The target is a LamD-like capsid decoration protein from Zierdtviridae, possibly a single domain of it: MAGLTPTRTNNQNVRDHTWLASREGVENARSITLHYASLNAAGTHKLENWVRGGTPLGEITTAGATKGQLGLYDPTATDGRQKHAGFLLDSVQLSDPVTGQANTPITGALHQRGQVLVNRLPVAFDASDADVSPYFIYRTQ

The starting antibody Fv, numbered sequentially along each chain: VH: QVQLQESGPGLVKPSETLSLTCTVSGFPVSKSNWHWVRQAPGKGLEWLGVISFYGETKYNTPFTSRLTISVDTSKNQFSLKLSSVTAADTAVYYCAREYVYGLLHWGQGTLVTVSS VL: EIVLTQSPDFQSVTPKEKVTITCRASQSNYTNLHWYQQKPDQSPKLLIKHANMLLSGIPSRFSGSGSGTDFTLTINSLEAEDAATYYCQQENEYPITFGQGTKLEIK

Here is the predicted structure of the unmutated complex.
Amino acid sequence: MAGLTPTRTNNQNVRDHTWLASREGVENARSITLHYASLNAAGTHKLENWVRGGTPLGEITTAGATKGQLGLYDPTATDGRQKHAGFLLDSVQLSDPVTGQANTPITGALHQRGQVLVNRLPVAFDASDADVSPYFIYRTQ
Amino acid sequence: QVQLQESGPGLVKPSETLSLTCTVSGFPVSKSNWHWVRQAPGKGLEWLGVISFYGETKYNTPFTSRLTISVDTSKNQFSLKLSSVTAADTAVYYCAREYVYGLLHWGQGTLVTVSS
Amino acid sequence: EIVLTQSPDFQSVTPKEKVTITCRASQSNYTNLHWYQQKPDQSPKLLIKHANMLLSGIPSRFSGSGSGTDFTLTINSLEAEDAATYYCQQENEYPITFGQGTKLEIK
């Protein structure tokens, strides 16, 4: 089975996977390009210049330079991010901490299936939303 | 449907603490980020602060020493305390729910007058 | 802190005309800018998220555009019910800030 070992794609030394309720799908996480603008927005998904692992993501489907990038899941969006694709597996650095420059393209790992502790996610997440991915079991404990 | 309702005294004396409560119905207060915004009569909107679903707060710069936002999950409420008020704090105070960016649900607002 | 400056402060407009309101940011917001409508004696209402994403239930005559520092709200065929004050709001960084508002009245 390909991808049996979790991939860390950023410089952060600490991996916080307390939001995972199972290890299913961790070793098969999909490599993705992150959408800088939606993830740079102010919010609990950020810690300084990092986006936290467990951040729910949606794929941009509208035509343009950002098509195919994964940004913040937003059920009220209209650019494709309203459809939940999965969760960012590991925290990723959005910008260079010395220069402040955005790290584009930003590579991350998309967790696409398994069990998730909803109350430990870095954002408020409503598992009952219609476009939430059906490939997860959403638990509270 | 999510509804928010501000409550508290409409008149507060200078130097005292303004205390308001937002009662939330139709959604658990523990599962959203909650904001306070005010509007002085005839003026624009001024963001005061936010409390996240897990209890972290961010306050607008002028209010960092005077403002406390807190949550009471047992009553499904969140609250604002603004200490050492002056006449400049006279405003309509709104509570609001953030739903994945943007303030989607608002209370109807409550006027608080700071006067002797 | 990001300062948002709206233009104009006030505009008196004829029904059916196109209205354009601008919001200029002191530094880049990327697309993290929202638009609100506030009718007299009412709470603000979110119209548009992330510069151009129209919320469900908002009439299609409203649209938004822009990125970086320059943003525009457009009402393509003004109706009497659109008389209100309009605010832009950035959510790119804390503290969250609003523009000073643009008041639209009907001639």

All structures here are computed, and each binding outcome is predicted from a modelled interface rather than measured.

Problem: Is VL L54->P predicted to favour binding or disfavour it?

Solution: Neither, it seems, so the starting design remains the parent, meaning the best so far. This CDR-L2 leucine only grazes target T78, and proline makes no lasting contact. VH Y101 also stops touching target A42, at no evident cost.

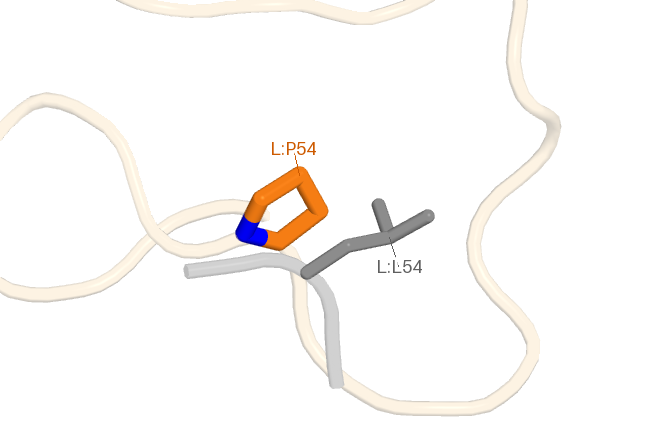
VL L54->P, with the old side chain gray and the new one orange; target residues, blue elsewhere, are too distant to appear. These views use one predicted model apiece and draw its polar contacts as dashes; only those that persist from model to model count as bonds in the text.

Problem: Relative to the parent, is the VH Y54->K variant modelled as a tighter or a looser binder?

Solution: Tighter, and it becomes the parent. In CDR-H2, tyrosine rests on target T44 and hydrogen-bonds to target R52, whereas lysine bonds to the backbone of target L121. VH Y101 loses contact with target A42. Removing a poorly suited ring may matter more than adding the new bond.

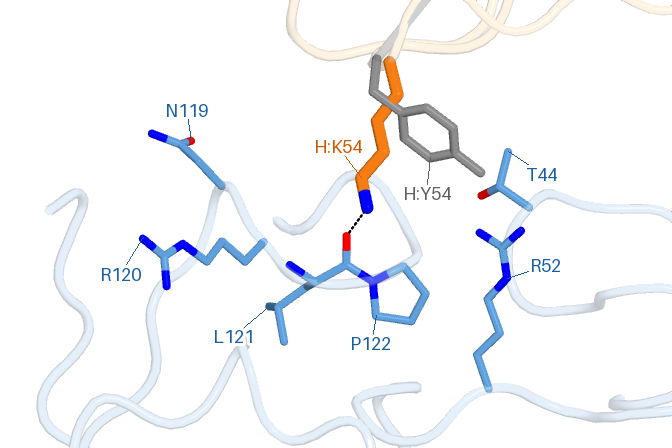
VH Y54->K near target T44, R52 and L121.

Problem: True or false: VL Y30->D would boost predicted affinity.

Solution: False; predicted affinity stays level, and the parent stands. Aspartate lies against target Y36 and A37 as tyrosine does, suggesting that this CDR-L1 contact needs no aromatic ring.

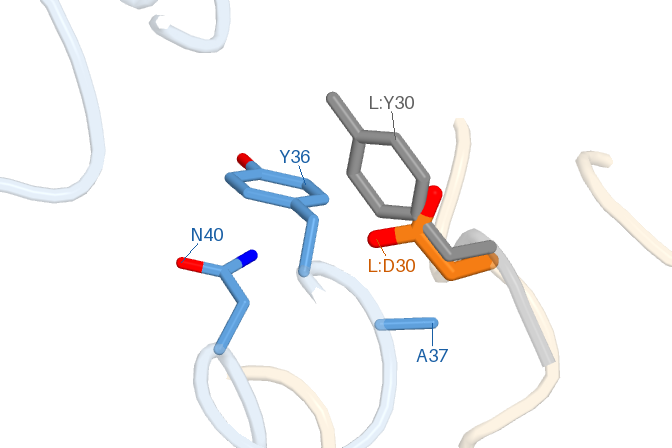
VL Y30->D beside target Y36, A37 and N40.

Problem: Where does the VH E56->T variant land relative to the parent in predicted binding?

Solution: On par, so the edit is left out. The CDR-H2 glutamate only brushes target T44 and R52, and threonine holds no contact. The negative charge apparently contributes little, despite the nearby arginine.

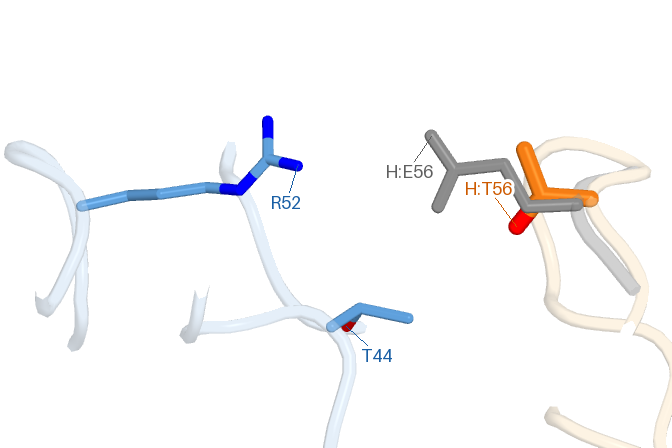
VH E56->T with target T44 and R52.

Problem: Where is the VL M53->Y variant expected to stand against the parent in binding the target?

Solution: Far behind, so methionine stays. It fits against target A77 and D79 from CDR-L2, while tyrosine merely skims target T78. A flexible chain probably follows this target loop better than a rigid ring can.

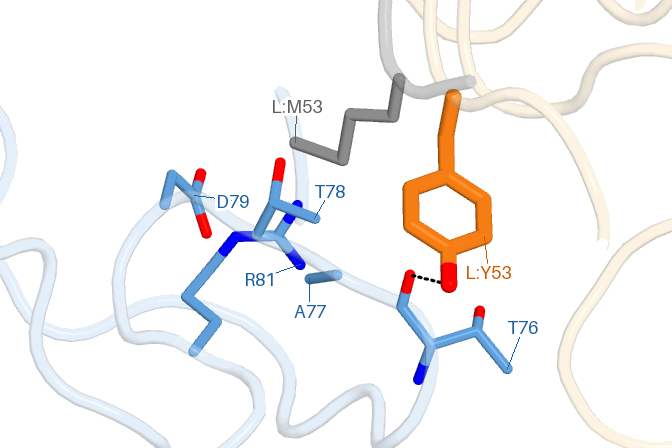
VL M53->Y alongside target A77, T78 and D79.

Problem: Does VH F53->I favour or disfavour modelled binding?

Solution: It disfavours it and is dropped. The CDR-H2 phenylalanine spans target P122, V123 and A124, while the shorter, branched isoleucine misses the proline. Elsewhere, VH K31 gains a hydrogen bond to target N119, VH S52 meets target T44, and VH K54 meets target P122. These mixed changes do not clearly explain the decline.

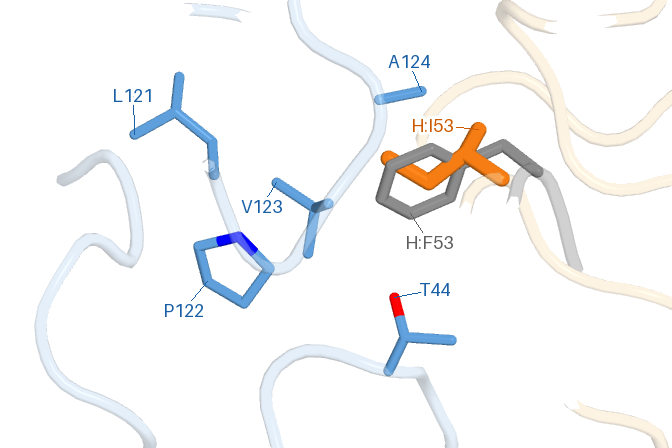
VH F53->I facing target P122, V123 and A124.

Problem: Is the VL K49->H variant predicted to be a tighter or a looser binder than the parent?

Solution: Much looser, so lysine is retained. This framework residue forms a salt bridge with target D74 and a hydrogen bond with target T76. Shorter, mostly neutral histidine probably cannot replace that charge pairing, but this variant's modelled structure is too uncertain to interpret.

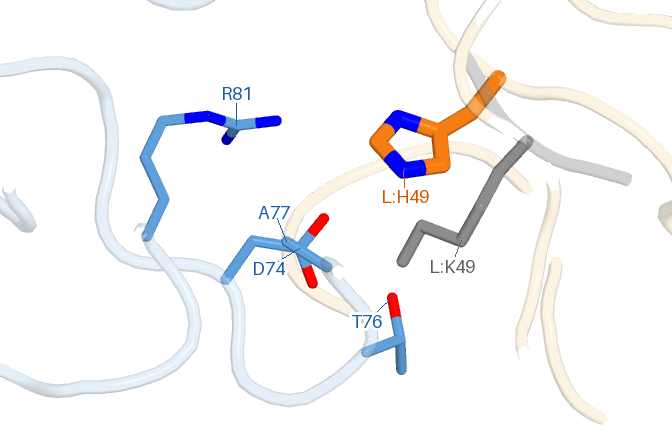
VL K49->H near target D74, T76, A77 and R81.

Problem: True or false: VL N32->S would raise computed affinity.

Solution: False; computed affinity goes down, and the edit is discarded. The CDR-L1 asparagine hydrogen-bonds to the backbone of target A37 and sits against target A41. Serine hardly reaches either and seems too short to keep the bond.

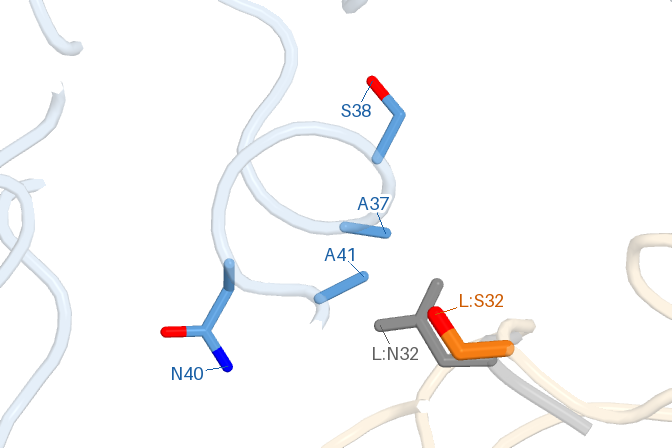
VL N32->S beside target A37 and A41.

Problem: Where do the predictions place the VL E91->W variant relative to the parent?

Solution: Above it, making this the new parent. Both residues link the CDR-L3 backbone to that of target A42, but tryptophan also packs against the alanine and offers its backbone a side-chain hydrogen bond. VH Y101 gains contact with target G43, while VL N92 loses its backbone bond to target A42. The indole's combination of broad surface and NH donor plausibly explains the gain.

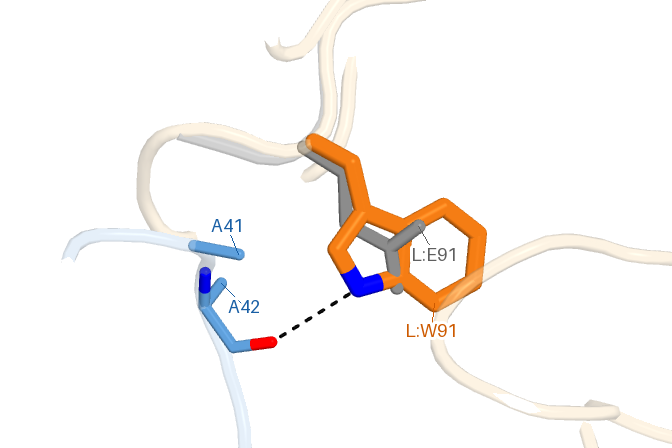
VL E91->W with target A41 and A42.

Problem: Where does the VL W91->Y variant stand against the parent in modelled binding?

Solution: Behind, so tryptophan remains. Tyrosine preserves the main-chain bond and packing with target A42, but the side-chain hydrogen bond disappears, as does the contact between VH Y101 and target G43. An aromatic ring alone appears insufficient without a well-placed donor.

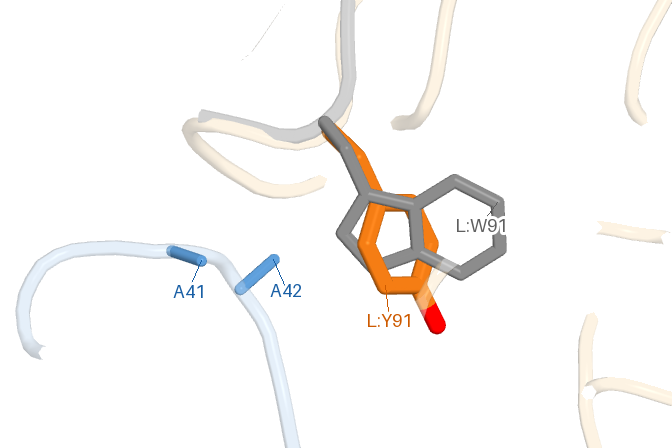
VL W91->Y with target A41 and A42.

Problem: Is VH S52->F expected to favour binding or disfavour it?

Solution: Neither, it seems, and the parent is unchanged. Phenylalanine settles on target T44, which the CDR-H2 serine scarcely touches. VH Y99 also gains a hydrogen bond to target D129, and VL Y30 meets target N40. The added contacts bring no clear benefit, for reasons they do not reveal.

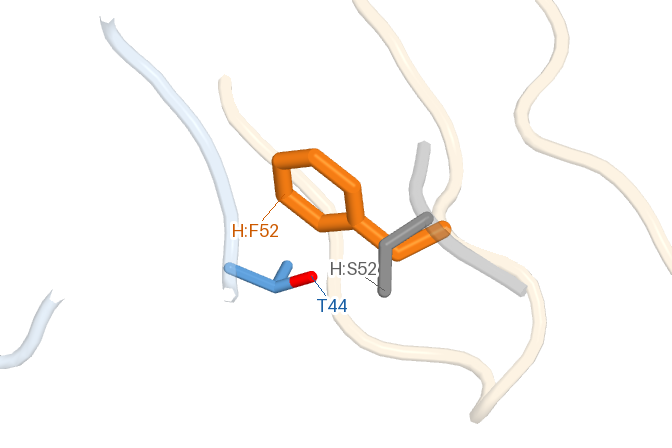
VH S52->F next to target T44.

Problem: Compared with the parent, is the VH F53->S variant a tighter or a looser binder in the predictions?

Solution: Looser, so it is set aside. Small, polar serine gives up the ring's contacts with target P122, V123 and A124, while VH Y101 regains target A42. A polar group may be a poor neighbour for this nonpolar stretch.

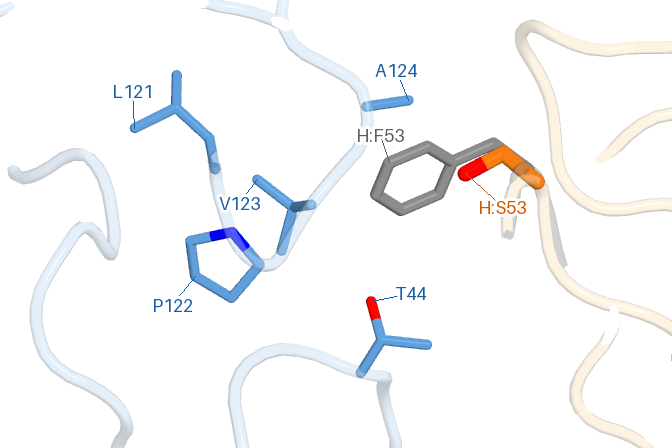
VH F53->S facing target P122, V123 and A124.

Problem: True or false: VL K49->H would boost predicted affinity now that the parent carries VL W91.

Solution: False; predicted affinity falls steeply again, and lysine stays. Histidine keeps the hydrogen bond to target T76 but loses the salt bridge to target D74, pointing to charge as the likely requirement. VH Y101 also loses its hydrogen bond to target H45.

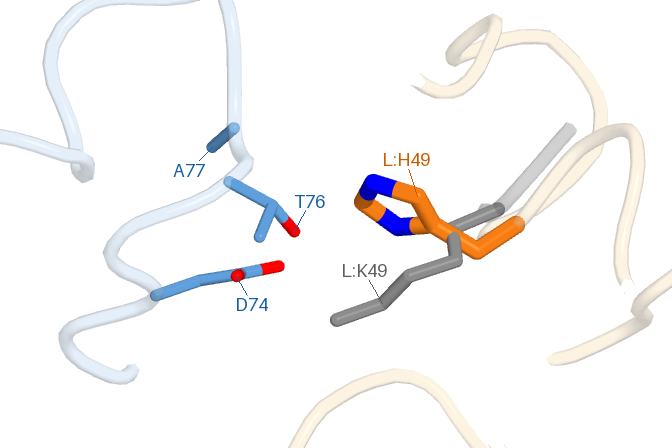
VL K49->H near target D74, T76 and A77.

Problem: Where does the VH V100->Y variant land relative to the parent in computed binding?

Solution: Above it, and the edit is carried forward. Tyrosine keeps the CDR-H3 valine's contacts with target D74 and P75, extends to target Y73, and hydrogen-bonds to the backbone of target D126. Its length and polar tip seem suited to bridging these loops. Meanwhile, VH Y99 bonds to target D129 and VL M53 gains target T78, though VH Y101 lets go of target G43 and H45.

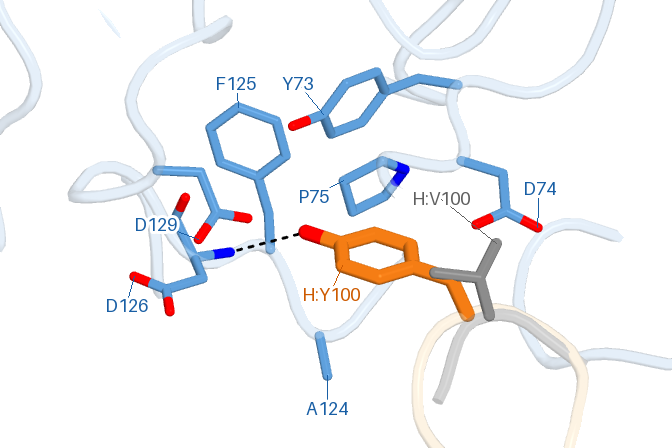
VH V100->Y among target Y73, D74, P75 and D126.

Problem: Where is the VH F53->P variant predicted to stand against the parent in binding the target?

Solution: Level with it, so phenylalanine is kept. Proline abandons the packing along target P122 to A124, just brushing the alanine. The contacts do not explain why this is tolerated when isoleucine and serine, tried in earlier parents, are not.

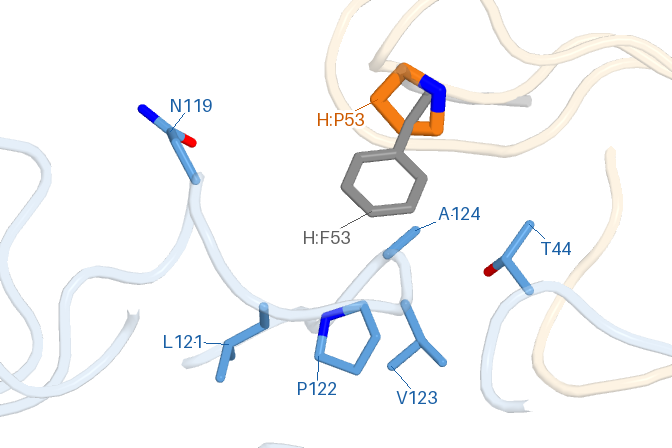
VH F53->P facing target P122, V123 and A124.

Problem: Does VH K54->N favour or disfavour predicted binding?

Solution: Neither, it seems, and the parent holds. Asparagine loses the backbone bond to target L121 and only grazes target T44, which VH F53 now contacts. That bond looks dispensable, supporting the idea that the earlier gain comes from removing tyrosine.

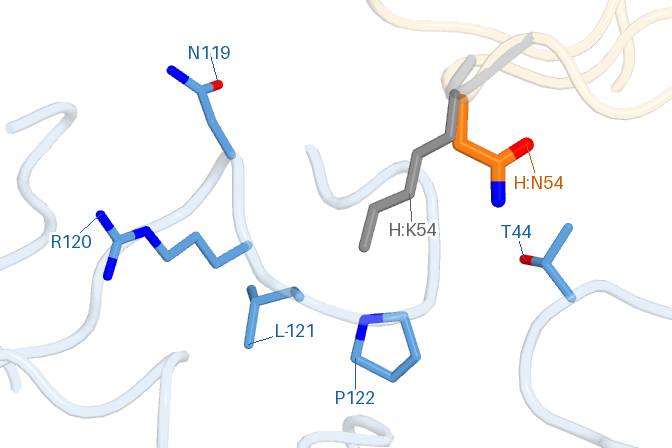
VH K54->N near target T44 and L121.

The best design combines VH Y54->K + VH V100->Y + VL E91->W and is predicted to bind far better than the start: VH: QVQLQESGPGLVKPSETLSLTCTVSGFPVSKSNWHWVRQAPGKGLEWLGVISFKGETKYNTPFTSRLTISVDTSKNQFSLKLSSVTAADTAVYYCAREYYYGLLHWGQGTLVTVSS VL: EIVLTQSPDFQSVTPKEKVTITCRASQSNYTNLHWYQQKPDQSPKLLIKHANMLLSGIPSRFSGSGSGTDFTLTINSLEAEDAATYYCQQWNEYPITFGQGTKLEIK

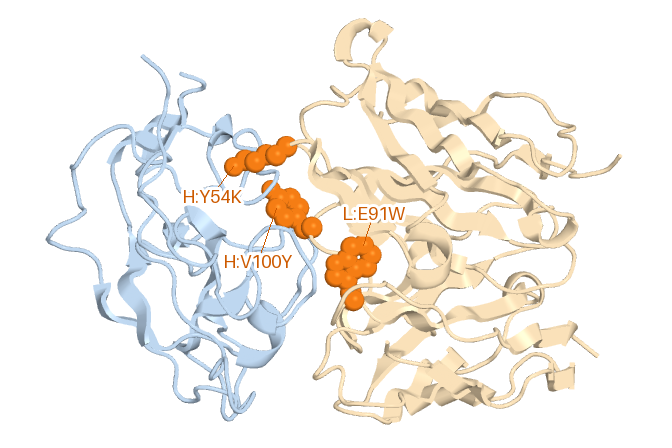
The final complex, with the target pale blue, the binder pale orange and side chains that differ from the start as orange spheres.

Against this target, the predictions favour a firm hold on the loop from Y73 to D79: a positive lysine at VL 49 opposite target D74, a flexible methionine at VL 53, and a tyrosine at VH 100 that also reaches the backbone of target D126. Along target A37 to A42, they favour side chains that can hydrogen-bond to the backbone, namely asparagine at VL 32 and tryptophan at VL 91. At VH 54, lysine is preferred to tyrosine, and asparagine does about as well as lysine. At VH 53, nothing tried beats phenylalanine, though proline matches it.

The largest predicted penalties come from histidine at VL 49 and tyrosine at VL 53. Serine at VL 32, tyrosine at VL 91, and isoleucine or serine at VH 53 are also best avoided. The edits tried at VL 30, VL 54, VH 52 and VH 56 make little predicted difference.